# Side-chain replacements in a nanobody against a heavy metal-binding protein

The target is a heavy metal-binding protein from Gemmatimonadota.

Target sequence: MPRQRIHVQLDGLVAVHAVRAVWTALGAVPGVLSAEVTMQGAVLEVEGDLDRPALDAALDAAGVSVRSIRVEARVLPIL

Starting nanobody (VHH), numbered sequentially along the chain: QVQLQESGGGLVQAGGSLRLSCAAAGRTSSISDMGWFRQAPGKEREFVGTMDLRDGSTYYADSVKGRFIISRDNAKNTVYLQMNSLKPEDTAVYYCAAASGRGSYFRFSFYWGQGTQVTVSS

Predicted starting complex, target first:
Amino acid sequence: MPRQRIHVQLDGLVAVHAVRAVWTALGAVPGVLSAEVTMQGAVLEVEGDLDRPALDAALDAAGVSVRSIRVEARVLPIL
Amino acid sequence: QVQLQESGGGLVQAGGSLRLSCAAAGRTSSISDMGWFRQAPGKEREFVGTMDLRDGSTYYADSVKGRFIISRDNAKNTVYLQMNSLKPEDTAVYYCAAASGRGSYFRFSFYWGQGTQVTVSS
């Protein structure tokens, strides 16, 4: 399964009390193996294709919206 | 940089109990929360419960509240999920999950393990 590294710009990410909500939301998105989240957005490691509608719906439920998405071309096979 | 290894899955009769374990390795000193997700056949992976490792407080999904208990060992590198009064609906792959803060309260990373199968028969 190819892995993709996906850069997501987010609006509405405001406070540390949202951590569990974001964790729960990203956990529901198919194929997400890990995520790194900052005030500016998230970098996701995804196995297979990103289900964009699922990501949008999950983050919207957490009070966060997706501003933009960029798939990183340099995500390479595992070691 | 965190690796999670689940264990303890298996086949159990409805009404029975099972205890899952999750060992964390790697950069474990920054882990602030550990918990569990599960994925039933044909469904999305869903939150089960989590523990804040700093104060031990726990939070559970409504569907498991009162039946499942998260605990940890003294080293805080291992968390457990005690599953009581199991129902066929609890059949799923159970994933350990971890969250870590990095350098500040606004940088955190989320990880999920490989999963362990729990099957509850009627």

Every structure and binding effect described here is a computed prediction, not a measurement.

## Round 1

The nanobody replacements D33N+T50Y+F110Y make predicted binding much weaker. In the starting design, D33 in CDR1 touches target W23, and T50 in CDR2 grazes target R20 and W23. F110 in CDR3 nestles among target V19, V22, W23, L26, A35 and V37. The variant cannot be placed reliably on the target. A hydroxyl may be unwelcome in that nonpolar pocket, but any of the replacements could be responsible. The starting design remains the parent sequence.

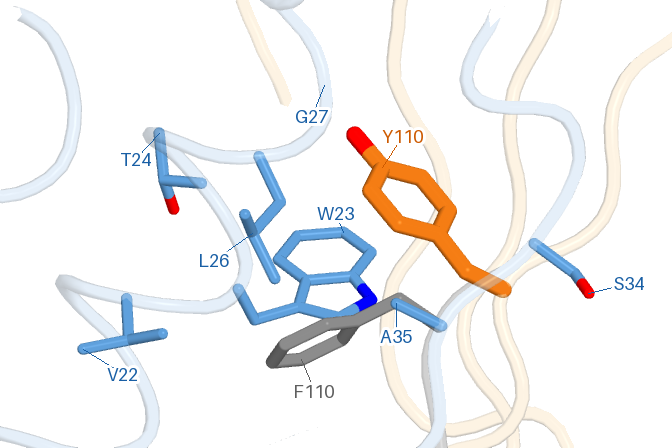
F110Y, with the old side chain in gray, the new one in orange, and target residues including V22, W23, L26 and A35 in blue. Here and below, any dashes link polar atoms that lie close in one sampled model; the text goes by what most predictions agree on, which may be fewer bonds.

## Round 2

With A97F, in CDR3, predicted affinity falls sharply. The methyl group of A97 rests against target W23, whereas the phenylalanine variant has no dependable bound structure. A likely reading is that there is too little room for a ring, and the parent sequence keeps its alanine.

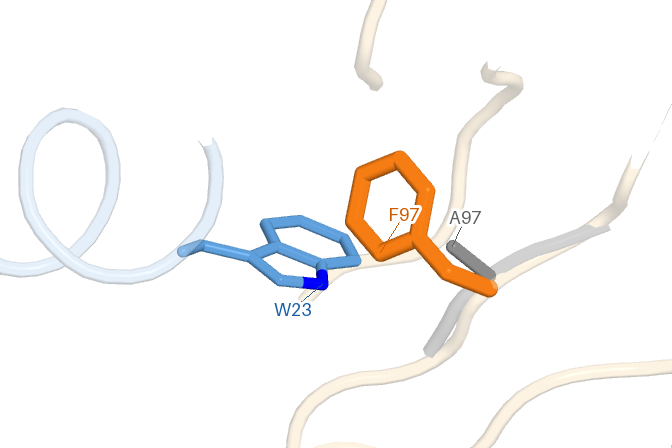
A97F beside target W23, with the variant overlaid on the parent's pose.

## Round 3

F108Y is expected to enhance affinity. Both rings at this CDR3 position lie against target V19, and both residues make a backbone hydrogen bond with target V37. Tyrosine adds a hydroxyl while preserving the aromatic shape, but the unchanged contacts do not explain the gain. F108Y joins the parent sequence.

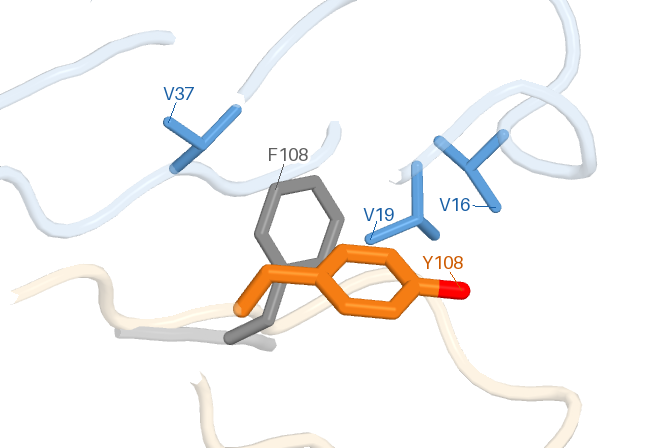
F108Y with target V16, V19 and V37.

## Round 4

Y59L, in CDR2, is predicted to be harmful and is dropped. Leucine still touches target R20, as tyrosine does. A flat aromatic ring may simply make a better partner for arginine than a branched aliphatic chain.

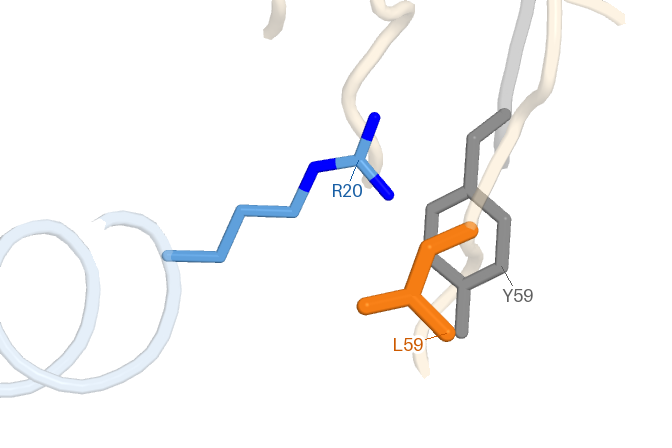
Y59L next to target R20.

## Round 5

D33E leaves predicted affinity essentially unchanged. The longer acid stays against target W23 and reaches target R20 to form a salt bridge. Meanwhile, binder T50 gains contact with target W23, and binder R45 trades its hydrogen bond to the backbone of target G27 for simple packing. These changes may offset each other, and a salt bridge must also repay the cost of pulling charges away from water. D33 stays.

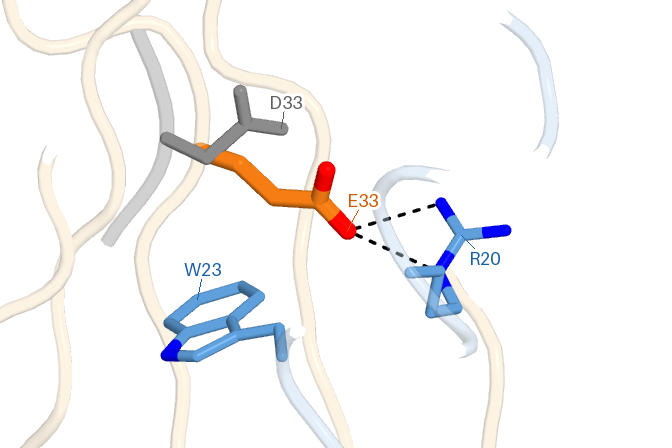
D33E with target R20 and W23.

## Round 6

A97V is expected to reduce affinity greatly, so it is discarded. Where alanine fits against target W23, valine yields no trustworthy complex. Since even this modest enlargement fares as phenylalanine does, the space at position 97 appears to be very tight.

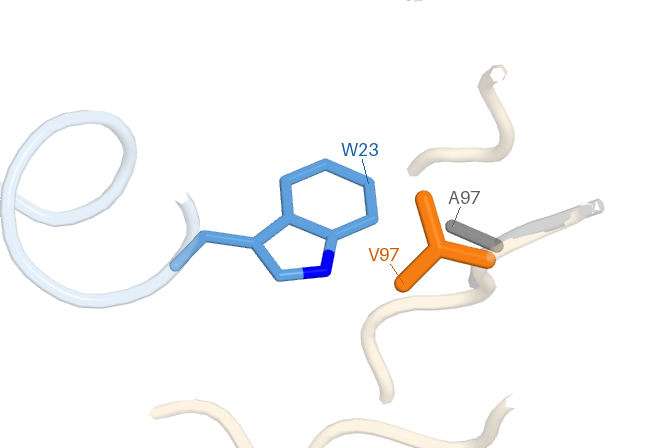
A97V and target W23, with the variant superimposed on the parent's pose.

## Round 7

Under Y108E, the modelled interaction gets far weaker. The ring that covers target V19 gives way to a carboxylate, and the variant's position on the target becomes uncertain. A charge is probably a poor substitute beside this nonpolar side chain. The parent sequence retains Y108.

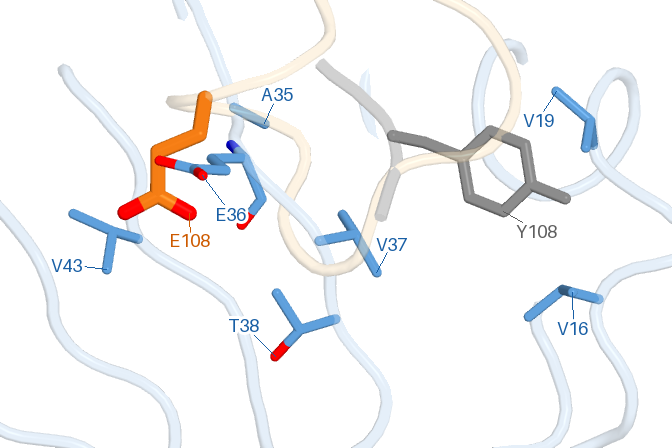
Y108E overlaid on the parent's pose, near target residues including V16, V19, E36 and V37.

## Round 8

A98D, in CDR3, is predicted to be very harmful and is not kept. Alanine only brushes target W23, and aspartate has no lasting target contact, yet the interface shifts around it. Binder R45 loses its hydrogen bond to target V32, while binder F106 and F110 lose touch with target M39 and V19, respectively. New contacts, including a salt bridge from binder D33 to target R20, do not compensate. The charge may disturb how the base of CDR3 sits.

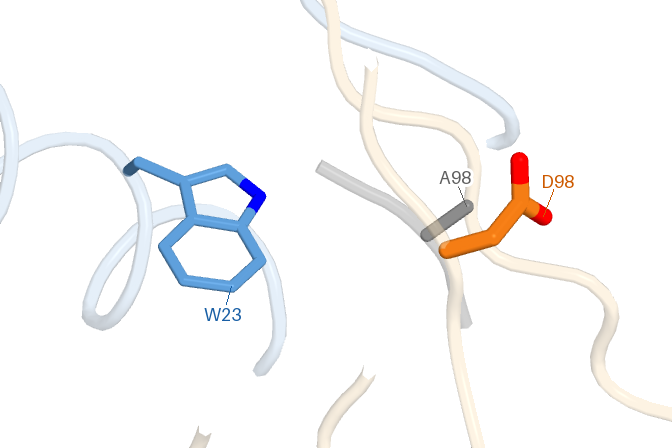
A98D near target W23.

## Round 9

Predicted binding is much weaker with D33R+F110L+Y111L. In the parent sequence, D33 meets target W23, F110 fills the nonpolar pocket, and its CDR3 neighbor Y111 leans on target S34. No reliable complex emerges for the variant, which is set aside. Losing adjacent aromatic rings could be costly, as could placing arginine near target R20, but these effects cannot be separated.

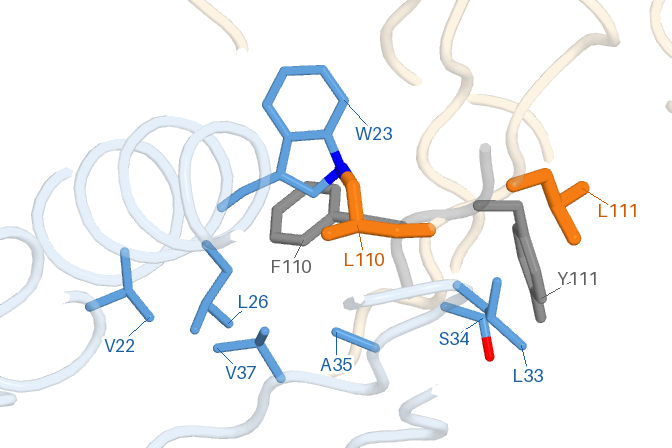
F110L+Y111L among target residues including W23, L26, S34 and V37.

## Round 10

F110M makes predicted affinity fall steeply. Phenylalanine occupies the space between the target's helix, at V19, V22, W23 and L26, and its strand, at A35 and V37. Its backbone also hydrogen-bonds to that of target A35. Methionine is nonpolar too, yet gives no convincing bound arrangement. Because this replacement stands alone, it suggests that the pocket needs the breadth and rigidity of the phenyl ring. F110 stays.

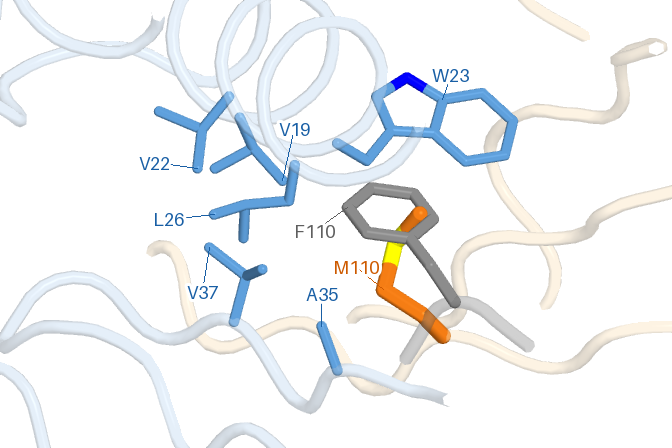
F110M surrounded by target V19, V22, W23, L26, A35 and V37.

## Round 11

With A98V, the modelled interaction gets stronger. Valine, like alanine, only skims target W23, but binder T50 now settles against that tryptophan. The benefit may therefore be indirect, with a larger nonpolar side chain steadying the base of CDR3 where aspartate seems to unsettle it. A98V is carried forward alongside F108Y.

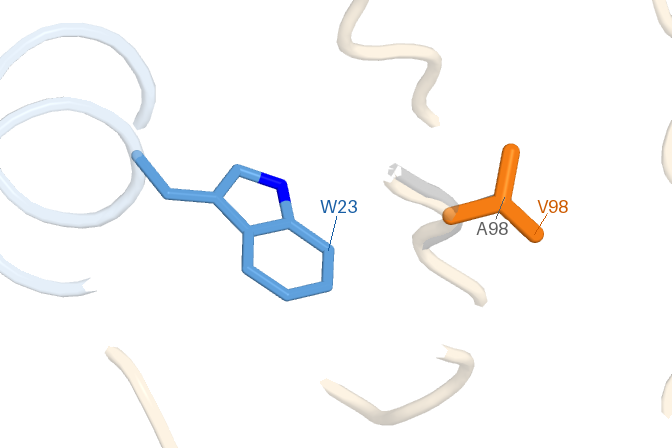
A98V near target W23.

## Round 12

Y108L is expected to reduce affinity and is not adopted. Leucine preserves the backbone hydrogen bond with target V37 but loses tyrosine's contact with target V19. Nonpolar character alone seems insufficient here, perhaps because leucine lacks the reach and flat face of a ring.

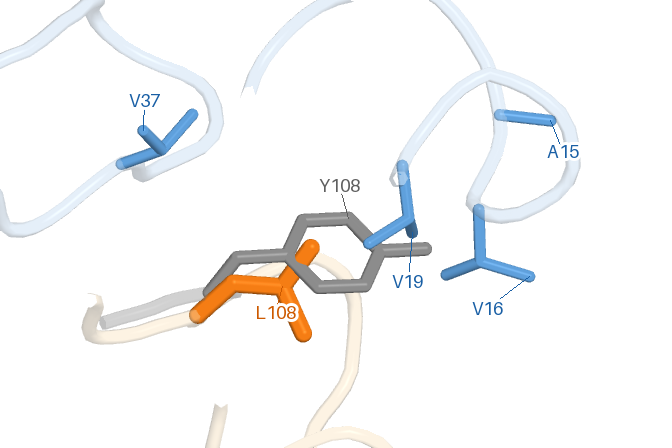
Y108L with target A15, V16, V19 and V37.

## Round 13

Y105F+F106I+F110L, all in CDR3, is predicted to be highly harmful. Before the change, Y105 has no persistent target contact, F106 touches target V14 and M39, and F110 sits in its pocket. Afterward, the complex is too uncertain to interpret. Round 10 makes the loss of F110 a plausible cause, without clearing the other replacements. The parent sequence is unchanged.

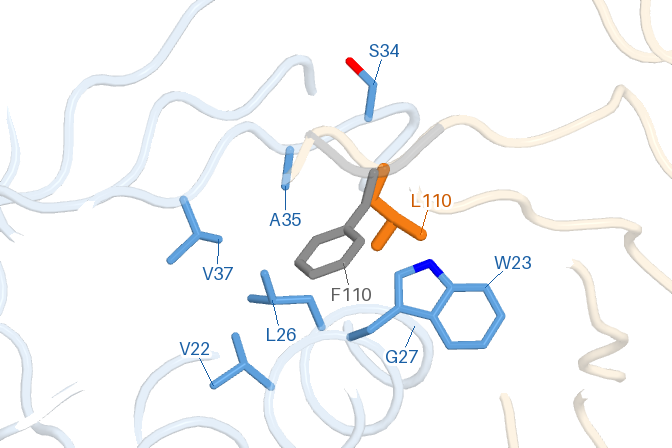
F110L among target residues including V22, W23, L26 and V37.

## Round 14

Predicted affinity falls a long way with A99F+F106L+F110D, and the variant is rejected. It enlarges a CDR3 alanine lying against target W23, removes the ring beside target V14 and M39, and puts an acid at the position that fills the nonpolar pocket. Burying a charge is usually expensive, but with combined replacements and no credible bound model, that explanation remains an inference.

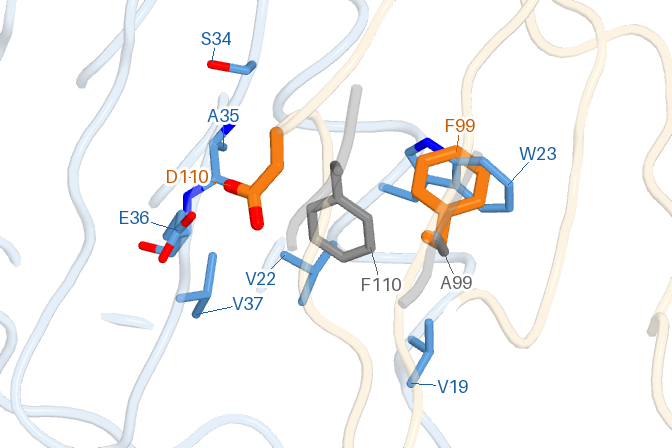
A99F+F110D laid onto the parent's pose, with target residues including V19, V22, W23 and V37.

## Round 15

Y108F is predicted to be harmless, with binding about the same. This reversal of round 3 keeps both the contact with target V19 and the backbone hydrogen bond with target V37. Tyrosine's earlier advantage is not evident now that binder V98 is present, so the ring seems to matter more than its hydroxyl. The parent sequence keeps Y108.

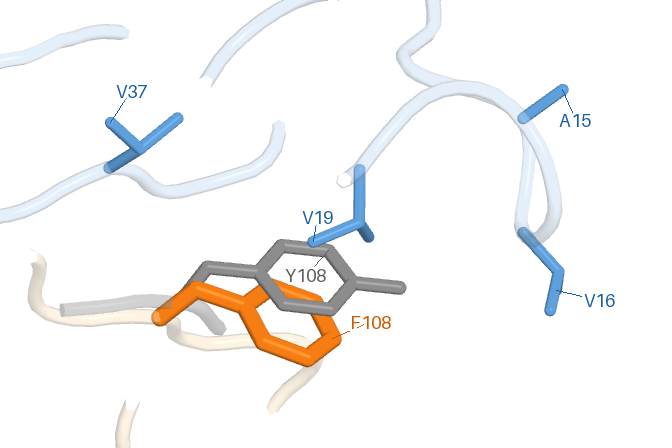
Y108F with target A15, V16, V19 and V37.

## Round 16

For D33L+Y105K+F106W, predicted binding is stronger. Binder L33 offers target W23 a nonpolar neighbor in place of an acid, and K105, like the tyrosine before it, makes no sustained target contact. Position 106 changes most visibly: phenylalanine touches target V14 and M39, whereas tryptophan spreads across target L13, A15, V19, V22, V37, T38 and M39. The larger ring plausibly suits this mostly nonpolar surface, although no variant isolates its contribution. All three replacements enter the parent sequence.

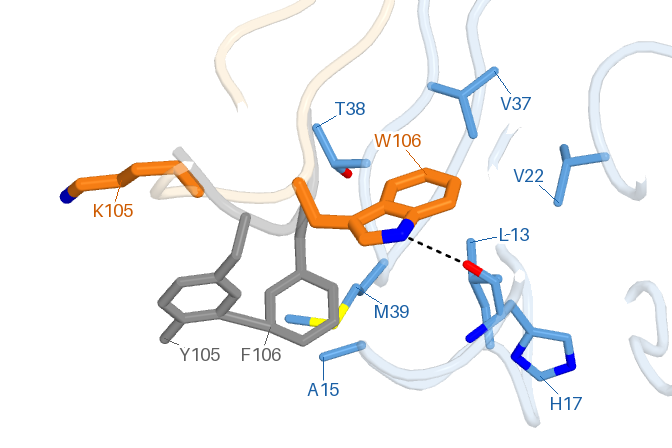
Y105K+F106W with target residues including L13, A15, V22, V37 and M39.

## Round 17

The CDR3 combination A99L+R107G+S109R is expected to reduce affinity substantially. L99 maintains alanine's contact with target W23. R109 forms a salt bridge with target E36, which serine hardly reaches. However, G107 gives up most of arginine's contact with target T38, binder W106 loses target L13 and A15, and binder F47 loses target R20. Extra bulk at 99 or glycine's flexibility might shift the loop. Whatever the cause, the new salt bridge does not rescue the combination, and the parent sequence stands.

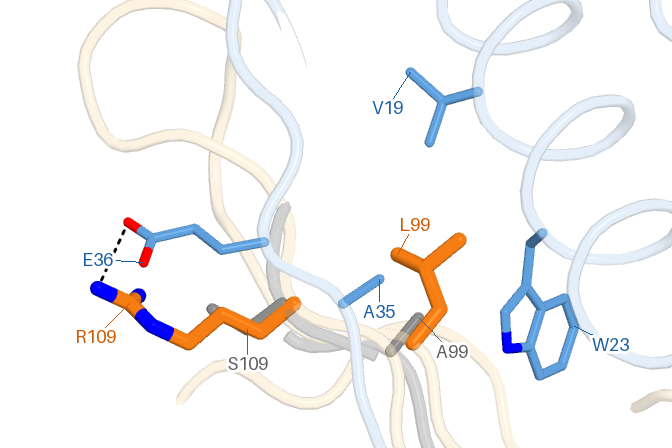
A99L+S109R with target V19, W23, A35 and E36.

## Round 18

With Y108I+F110T+Y111N, the modelled interaction gets much weaker. These replacements strip CDR3 of the rings that meet target V19, the nonpolar pocket and target S34, and no well-defined complex remains. Their separate costs are unknown, though the result agrees with the single replacements at 108 and 110. None is kept.

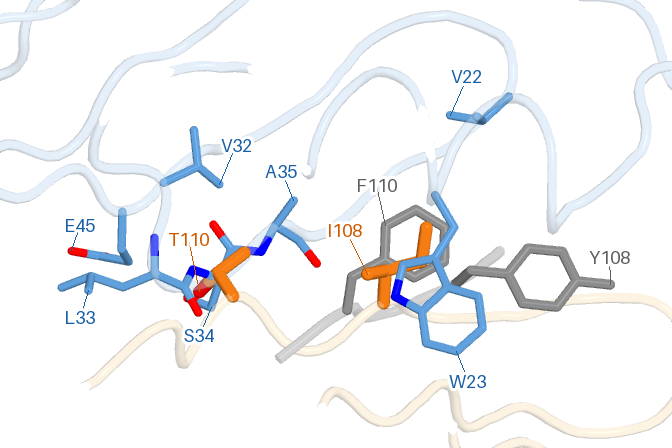
Y108I+F110T superimposed on the parent's pose, with target residues including V22, W23, S34 and A35.

## The best design and what the target favors

The best design carries D33L+A98V+Y105K+F106W+F108Y. Its predicted binding is far stronger than that of the starting nanobody, and its interface is modelled with confidence.

Final sequence: QVQLQESGGGLVQAGGSLRLSCAAAGRTSSISLMGWFRQAPGKEREFVGTMDLRDGSTYYADSVKGRFIISRDNAKNTVYLQMNSLKPEDTAVYYCAVASGRGSKWRYSFYWGQGTQVTVSS

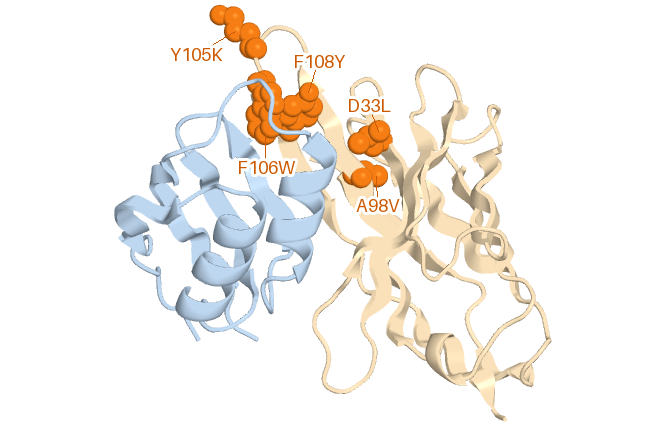
The whole final complex, with the target in pale blue, the binder in pale orange, and side chains that differ from the start as orange spheres.

The predictions favor a binder that covers the target's helix and neighboring strand with aromatic and other nonpolar side chains. Phenylalanine is preferred at binder position 110, between those two elements, and every variant lacking it has much weaker predicted binding. Position 108 favors tyrosine or phenylalanine against target V19. Tryptophan at 106 extends the covered surface, though its support comes only in combination with binder L33 and K105. The backbones of binder Y108, F110 and W112 hydrogen-bond to the target's strand at V37, A35 and L33, respectively.

On the helix, target W23 is the hub, surrounded by binder L33, F37, F47, T50, A97, A99, F110 and W112. The predictions favor a small alanine at binder position 97, valine at 98 in what is probably a supporting role, and tyrosine at 59 against target R20. Binder R45, in the framework, adds hydrogen bonds to the backbone of target G27 and V32.

The changes to avoid in the binder, according to these predictions, are extra bulk at 97, an acid at 98 or 108, and loss of the ring at 59, 108 or 110. No variant that gains a salt bridge improves predicted affinity, so the modelled preference is for well-fitted nonpolar side chains with the backbone pairing left intact.